The target is a DUF4178 domain-containing protein.

Target sequence: MNTKHSSKIITKLNRDTKEGTIKWEVNRNKPSSLSGSEVLTDNVYTCKVLDKQFRLFKYQSKFYYDEGVYEWTDNFRLEFVDGWGNSEWAFPDNIAIYDLYETVRFKTSNIESFIDKF

Starting nanobody binder: QVQLVESGGGLVQAGGSLRLSCAASGSIDSIRFMGWYRQAPGKERELVAAINLFGREHYADSVKGRFTISRDNAKNTVYLQMNSLKPEDTAVYYCNFRERVVRRVAFTEADYWGKGTPVTVSS

This is the structural model for those sequences.
């Protein structure tokens, strides 16, 4: 999967999420694709589109600027998941994944429904 | 492939300012780390400032409060604003971009370096 394909999929997922045509499920199950040095920090989101399941989550890992010099940094992962919950294909890093994550978090928090009624 | 071109270096008197630019040949939306390093003659290369994909900034202690890193994704460019320059800031300044490349589910690092832009701060 190339960068052009991945960007198109991420952007479409974001648009469809904003429009309400994709519904995301929320869980706290640690994705099997996280390594031992990677720490899940928030909800895990999944959705199904065209026979494919997507998994989207935020995690933290150490980023080293130099030997012994590091910071904990936020990371966002979008991946295709097979029927057993294993990562099938991971999306390359892209700021659009962060944008999607924020959209999904907002939509699943019921804050939009609150604002619309207010 | 990302190609990097630095600009904005030169000669300046102590107390002066310079703004360095690092323009990328492609989108920086996937670049996890965008950083400035410097190397003075006879010294090891050192980190000066960095900004990640999400805007978190990091600075070496020697430049905190004087230097500011920023980026403009629309222009695929990272900037280093250097104020209150000191003779100790004299060095060649290099930009460094790092990304994670993925093949199916396996992530590997890719490093890109500019050629460097010299900065001389005279007393």
């Amino acid at each position: 999967m190339n960068t052009k394909h991945s960007s198109k999929i991420i952007t479409k997922l974001n648009r469809d999420t904003k429009e309400g045509t994709i519904k995301w499920e929320v869980n706290r199950n640690k994705p099997s694709s996280l390594s031992g040095s990677e720490v899940l920090t928030d909800n895990v989101y999944t959705c199904k589109v065209l026979d494919k399941q997507f998994r989207l989550f935020k995690y933290q890992s150490k980023f080293y600027y130099d030997e012994g010099v590091y910071e904990w940094t936020d990371n966002f992962r979008l991946e295709f998941v097979d029927g057993w919950g294993n990562s099938e294909w991971a999306f390359p890093d892209n700021i659009a994944i962060y944008d999607l994550y924020e959209t999904v978090r907002f939509k699943t928090s019921n804050i939009e429904s609150f604002i619309d009624k207010f | 492939q990302v190609q990097l071109v630095e600009s904005g270096g030169g000669l300046v008197q102590a107390g002066g300012s310079l703004r360095l630019s690092c323009a990328a040949s492609g989108s920086i939306d996937s670049i996890r780390f965008m950083g400035w390093y410097r190397q003075a003659p006879g010294k090891e290369r050192e980190l000066v400032a960095a900004i990640n994909l999400f805007g978190r900034e990091h600075y070496a202690d020697s430049v905190k409060g004087r230097f500011t890193i920023s980026r403009d994704n629309a222009k695929n460019t990272v900037y280093l604003q250097m104020n209150s320059l000191k003779p100790e800031d004299t060095a060649v300044y290099y930009c460094n971009f790092r990304e994670r490349v993925v093949r199916r589910v396996a992530f590997t690092e890719a490093d890109y370096w500019g050629k460097g832009t010299p900065v001389t701060v005279s007393s």

All structures and outcomes here come from computed predictions, not from measurements.

Q: Is the binder predicted to bind worse after Val105His than the starting design, the running best?

A: Yes, it is predicted to bind worse. In CDR3, Val105 rests against the target's Ser87, Glu88 and Trp89. Histidine hydrogen-bonds to the backbone of the first two but loses Trp89, suggesting that polar contacts do not repay the lost nonpolar packing.

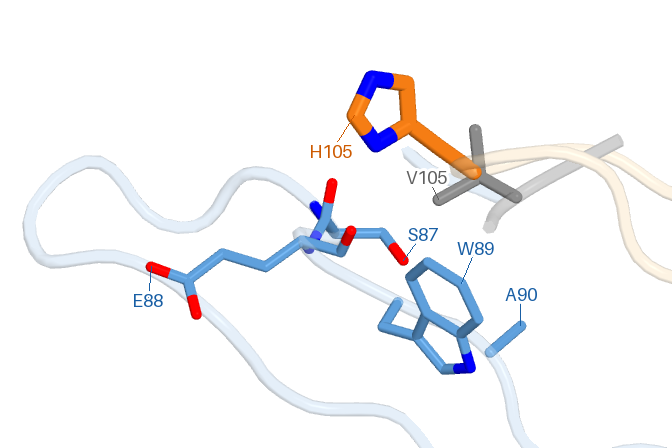
Val105His, with the old side chain gray, the new one orange, and target Ser87, Glu88, Trp89 and Ala90 blue. The close-ups each come from a single predicted structure, whose polar contacts are dashed; a bond that most other predictions lack is treated as absent in the text.

Q: Do Ala50Asp and Phe107Ala push predicted affinity up or down?

A: Far down, and the mutant cannot be placed reliably on the target. Previously, CDR2's Ala50 touched target Tyr65, and CDR3's Phe107 lay against target Arg77 and Ala90. Burying a charge or removing a large ring could each be responsible.

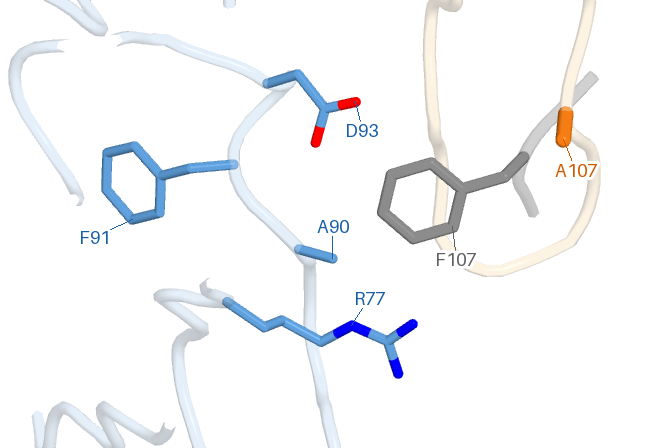
Phe107Ala beside target Arg77, Ala90, Phe91 and Asp93.

Q: After Val102Pro and Arg104Gly, does predicted binding go down?

A: Yes, it goes down. In CDR3, proline keeps valine's contacts with target Ala90 and Pro92, and glycine keeps the backbone hydrogen bond to Ala90. However, binder positions 104 and 105 both lose target Trp89, which may explain the decline.

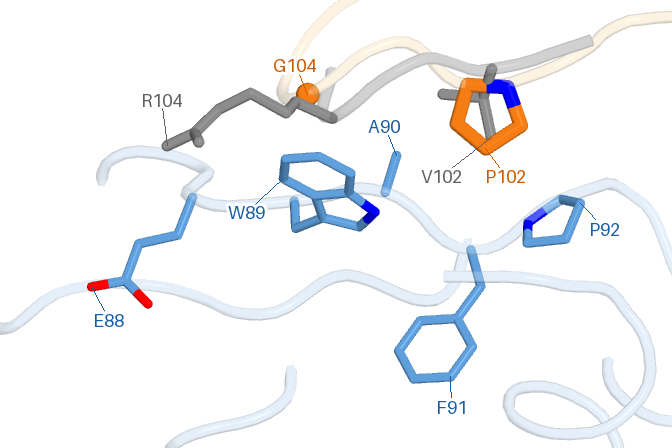
Val102Pro and Arg104Gly along target residues Glu88 to Pro92.

Q: Is the mutant with Ser30Asp, Arg56Asn and Phe107Tyr expected to bind worse than the running best?

A: Yes, weaker binding is expected. CDR1's position 30, formerly just grazing target Asp93, now meets target Asn94 and the Ile95 backbone. In CDR2, position 56 loses its salt bridge to target Glu71, while binder Tyr107 trades packing against target Arg77 for a hydrogen bond to the Phe91 backbone. No single edit can be blamed.

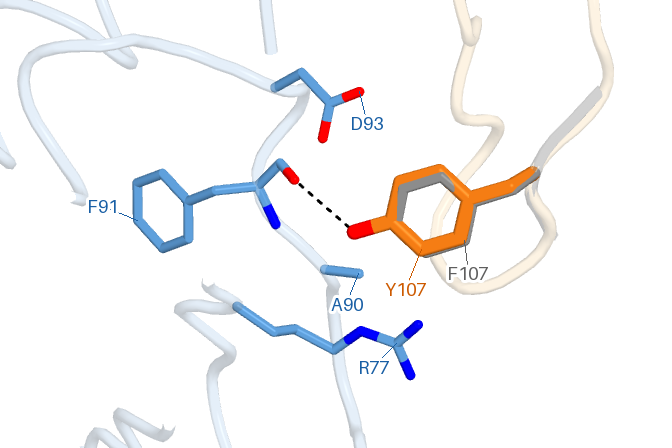
Phe107Tyr beside target Arg77, Ala90, Phe91 and Asp93.

Q: Which way do Arg98Phe, Arg100Gln and Arg104Tyr move the modelled affinity?

A: Sharply down, with no dependable bound structure. Among these CDR3 arginines, Arg98 engaged target Phe63 and the Tyr64 backbone, Arg100 bonded to target Tyr59 and Asp93, and Arg104 met target Trp89 and Ala90. Removing so much positive charge probably suits this acidic surface poorly.

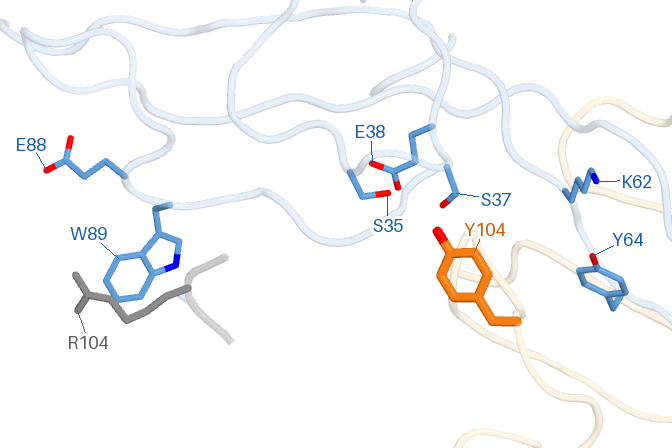
Arg104Tyr, laid onto the earlier design's pose, near target Glu38, Tyr64, Glu88 and Trp89.

Q: After Phe54His, does computed binding fall?

A: No, it stays about level. Either ring at this CDR2 position sits against target Phe76, Ile95 and Tyr98, so the patch seems to tolerate a more polar aromatic. Binder Asp29 also reaches target Thr3, but the edit is not kept.

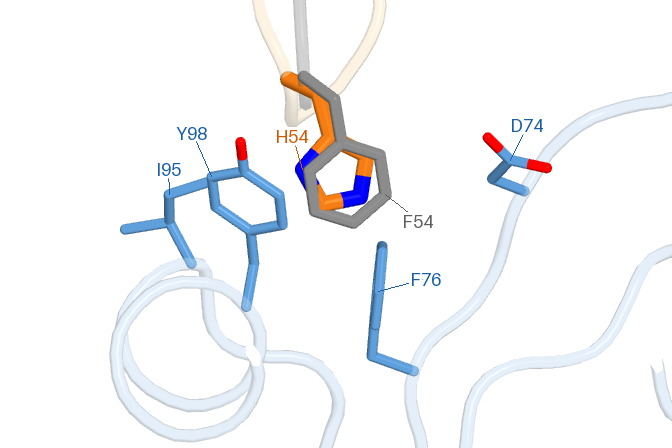
Phe54His against target Phe76, Ile95 and Tyr98.

Q: Does Phe54Tyr make a worse predicted binder than the running best?

A: No, a better one, and it becomes the running best. Tyrosine keeps the contacts with target Phe76, Ile95 and Tyr98, while binder Ser30 gains a hydrogen bond to the target's Asp93 backbone and binder Leu53 settles against Asp93. The added hydroxyl may help indirectly, by adjusting how the loops sit.

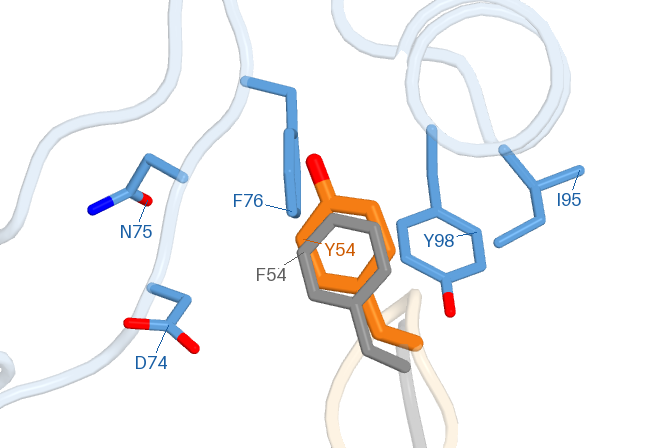
Phe54Tyr among target Asn75, Phe76, Ile95 and Tyr98.

Q: Do Leu53Phe, Arg56Lys and Val102Leu raise or lower predicted affinity?

A: They lower it greatly. In CDR2, Phe53 adds target Ile95 to leucine's contacts, and in CDR3, Leu102 adds target Phe91. Binder Lys56 loses arginine's salt bridge to target Glu71 and its hydrogen bond to the Trp72 backbone. The bulkier side chains may crowd the interface, though the contacts do not clearly explain so large a drop.

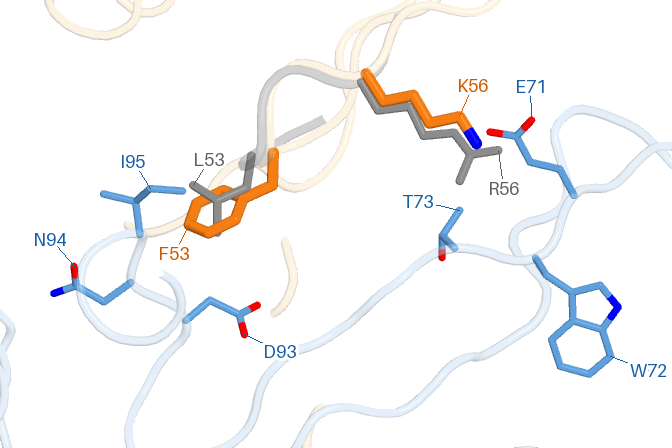
Leu53Phe and Arg56Lys near target Glu71, Trp72, Asp93, Asn94 and Ile95.

Q: With Phe33Ala and Asn52Leu, does modelled binding go down?

A: No, it goes up, and both edits join Phe54Tyr in the running best. In CDR1, Ala33 keeps target Phe63 but gives up Tyr65. CDR2's Asn52 had no lasting contact, whereas leucine reaches target Phe63, Tyr65 and Thr73. Removing the ring plausibly makes room for leucine to cover this aromatic patch, though neither edit is tested alone. Binder Arg100 also gains a salt bridge to target Glu38.

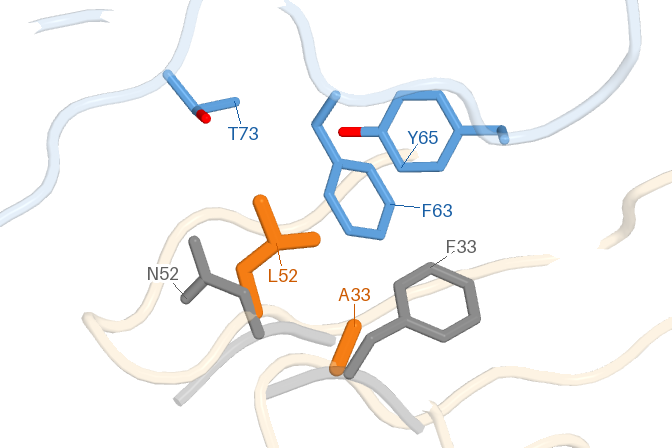
Phe33Ala and Asn52Leu facing target Phe63, Tyr65 and Thr73.

Q: Is the Arg98Lys mutant predicted to bind worse than the running best?

A: No, about the same, and it is not kept. Lysine still lies against target Phe63 but lacks arginine's hydrogen bonds to the target backbone at Tyr64 and Tyr65. A long, positive side chain appears sufficient here.

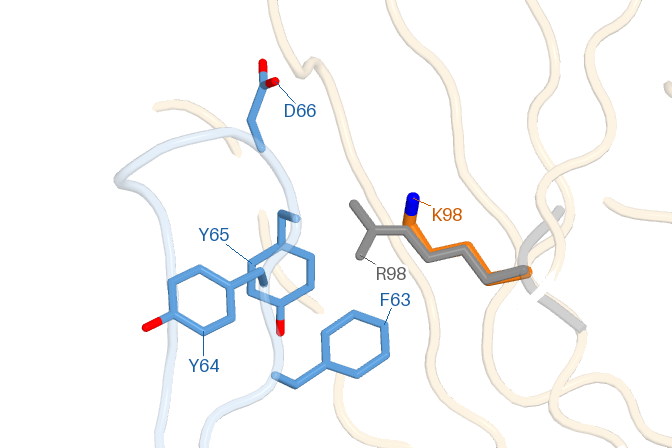
Arg98Lys beside target Phe63, Tyr64, Tyr65 and Asp66.

Q: Do Arg98Tyr and Arg100Ile push computed affinity up or down?

A: Down by a wide margin. Binder Tyr98 retains only target Phe63. Binder Ile100 loses the salt bridges to target Glu38 and Asp93 and the hydrogen bond to Tyr59, and further along CDR3, contacts with target Trp89, Ala90 and Pro92 are lost. Since lysine at 98 shed the same backbone bonds harmlessly, losing Arg100 is a plausible cause, but tyrosine's bulk or lack of charge could also matter.

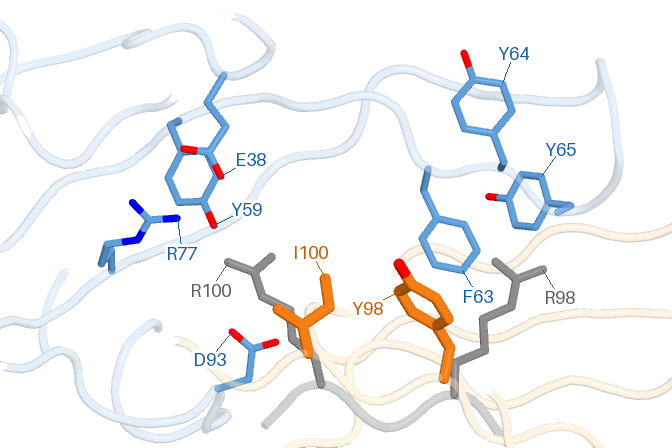
Arg98Tyr and Arg100Ile near target Glu38, Tyr59, Phe63 and Asp93.

Q: After Arg32Asn and Arg104Ser, does predicted binding weaken?

A: Yes, it weakens. CDR1's position 32 moves from target Ser61 and Phe63 to Asp93. Binder Ser104 loses the target strand from Glu88 to Ala90 and only brushes Tyr64. The binder shifts, gaining contacts around target Phe63 to Asp66 while its Arg100 parts from target Glu38 and Tyr59. The grip on that strand may help hold CDR3 in place.

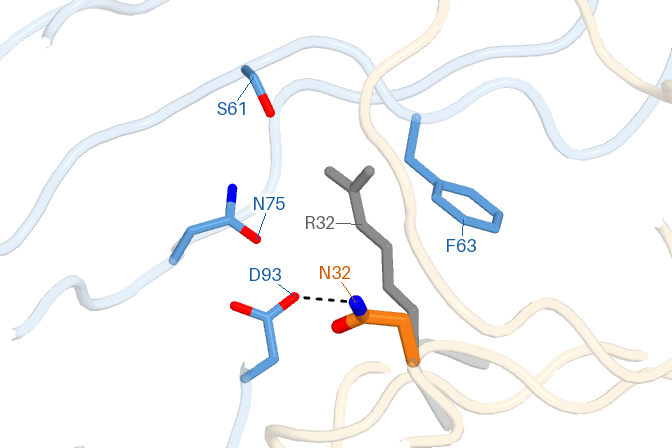
Arg32Asn among target Ser61, Phe63, Asn75 and Asp93.

Q: Is binding expected to be worse with Arg56Val than in the running best?

A: No, it is expected to be about the same, and the edit is dropped. Valine gives up the salt bridge to target Glu71 and finds no stable partner, while the binder's framework Tyr37 gains contact with target Tyr65. The bridge seems dispensable here, which cautions against blaming its loss for the earlier declines.

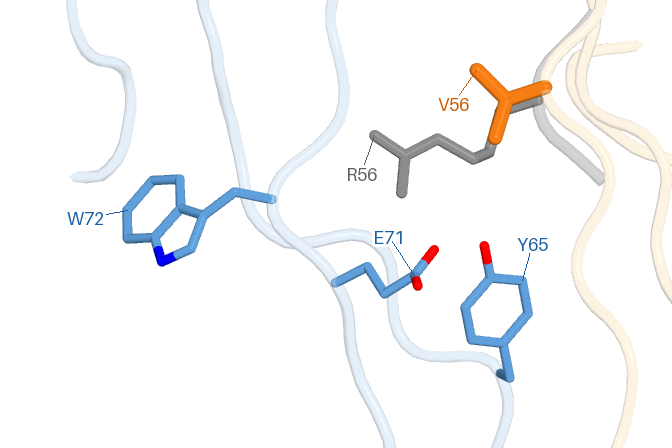
Arg56Val near target Tyr65, Glu71 and Trp72.

Q: In which direction do Arg32His, Arg56His and His58Phe move predicted affinity?

A: Up, and all three are carried forward. Binder His32 keeps target Phe63 and exchanges a hydrogen bond to Ser61 for bonds to Asn75 and Asp93. In CDR2, His56 replaces the salt bridge to target Glu71 with a hydrogen bond and touches Thr73, while the binder's Phe58 stays against target Tyr65 and Glu71 without histidine's hydrogen bond. Elsewhere, binder Tyr54 gains target Asn94, and binder Arg100 loses target Glu38. Compact rings may fit this surface well, but the credit cannot be divided.

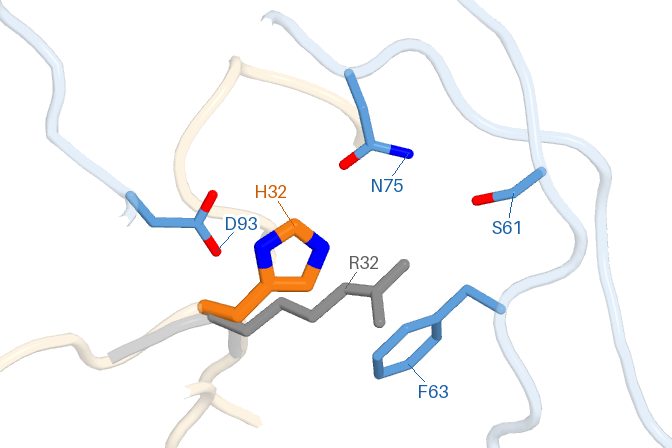
Arg32His among target Ser61, Phe63, Asn75 and Asp93.

Q: After Leu53Phe and Phe58Glu, does modelled binding go down?

A: Yes, steeply. Binder Phe53 keeps target Asp93 and Asn94 but loses Ile95. Binder Glu58 keeps target Tyr65 but leaves Glu71, which probably repels it. The binder's Ala50 also loses target Tyr65, and its Tyr54 loses the bond to target Asn94. Both mutants containing Phe53 fare far worse, although neither isolates that edit.

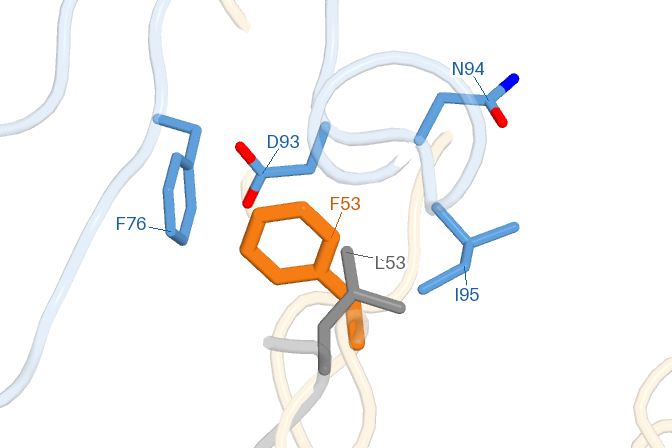
Leu53Phe beside target Phe76, Asp93, Asn94 and Ile95.

The overall best design carries Arg32His, Phe33Ala, Asn52Leu, Phe54Tyr, Arg56His and His58Phe. It is predicted to bind far better than the start, with a confidently modelled interface.

Final sequence: QVQLVESGGGLVQAGGSLRLSCAASGSIDSIHAMGWYRQAPGKERELVAAILLYGHEFYADSVKGRFTISRDNAKNTVYLQMNSLKPEDTAVYYCNFRERVVRRVAFTEADYWGKGTPVTVSS

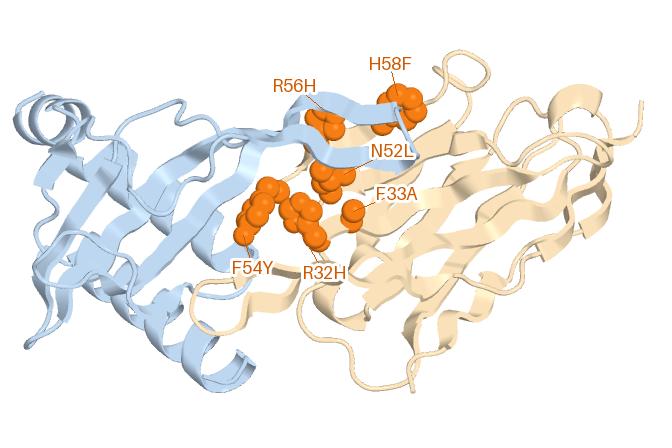
The final complex, with the target pale blue, the binder pale orange and the side chains that differ from the start as orange spheres.

The predictions favor a binder that covers the target's Phe63 and Tyr65 with largely nonpolar side chains: a small Ala33 paired with Leu52, supported by Leu47, Ala50 and Phe58. Arginine or lysine at binder position 98 completes this patch. Against target Phe76, Ile95 and Tyr98 they favor a ring at position 54, with tyrosine the best of those tried, and leucine next door at 53. Histidines at 32 and 56, favored together with Phe58, supply hydrogen bonds to target Asn75, Asp93 and Glu71.

In CDR3, the predictions favor keeping Arg100 for target Tyr59 and Asp93, and Val102, Arg104, Val105 and Phe107 along the target stretch from Ser87 to Pro92. They disfavor histidine at 105 and, more broadly, losing contact with target Trp89. On the less direct evidence of combined edits, they also argue against acidic residues at binder positions 50 and 58, phenylalanine at 53, and stripping CDR3 of its positive charges.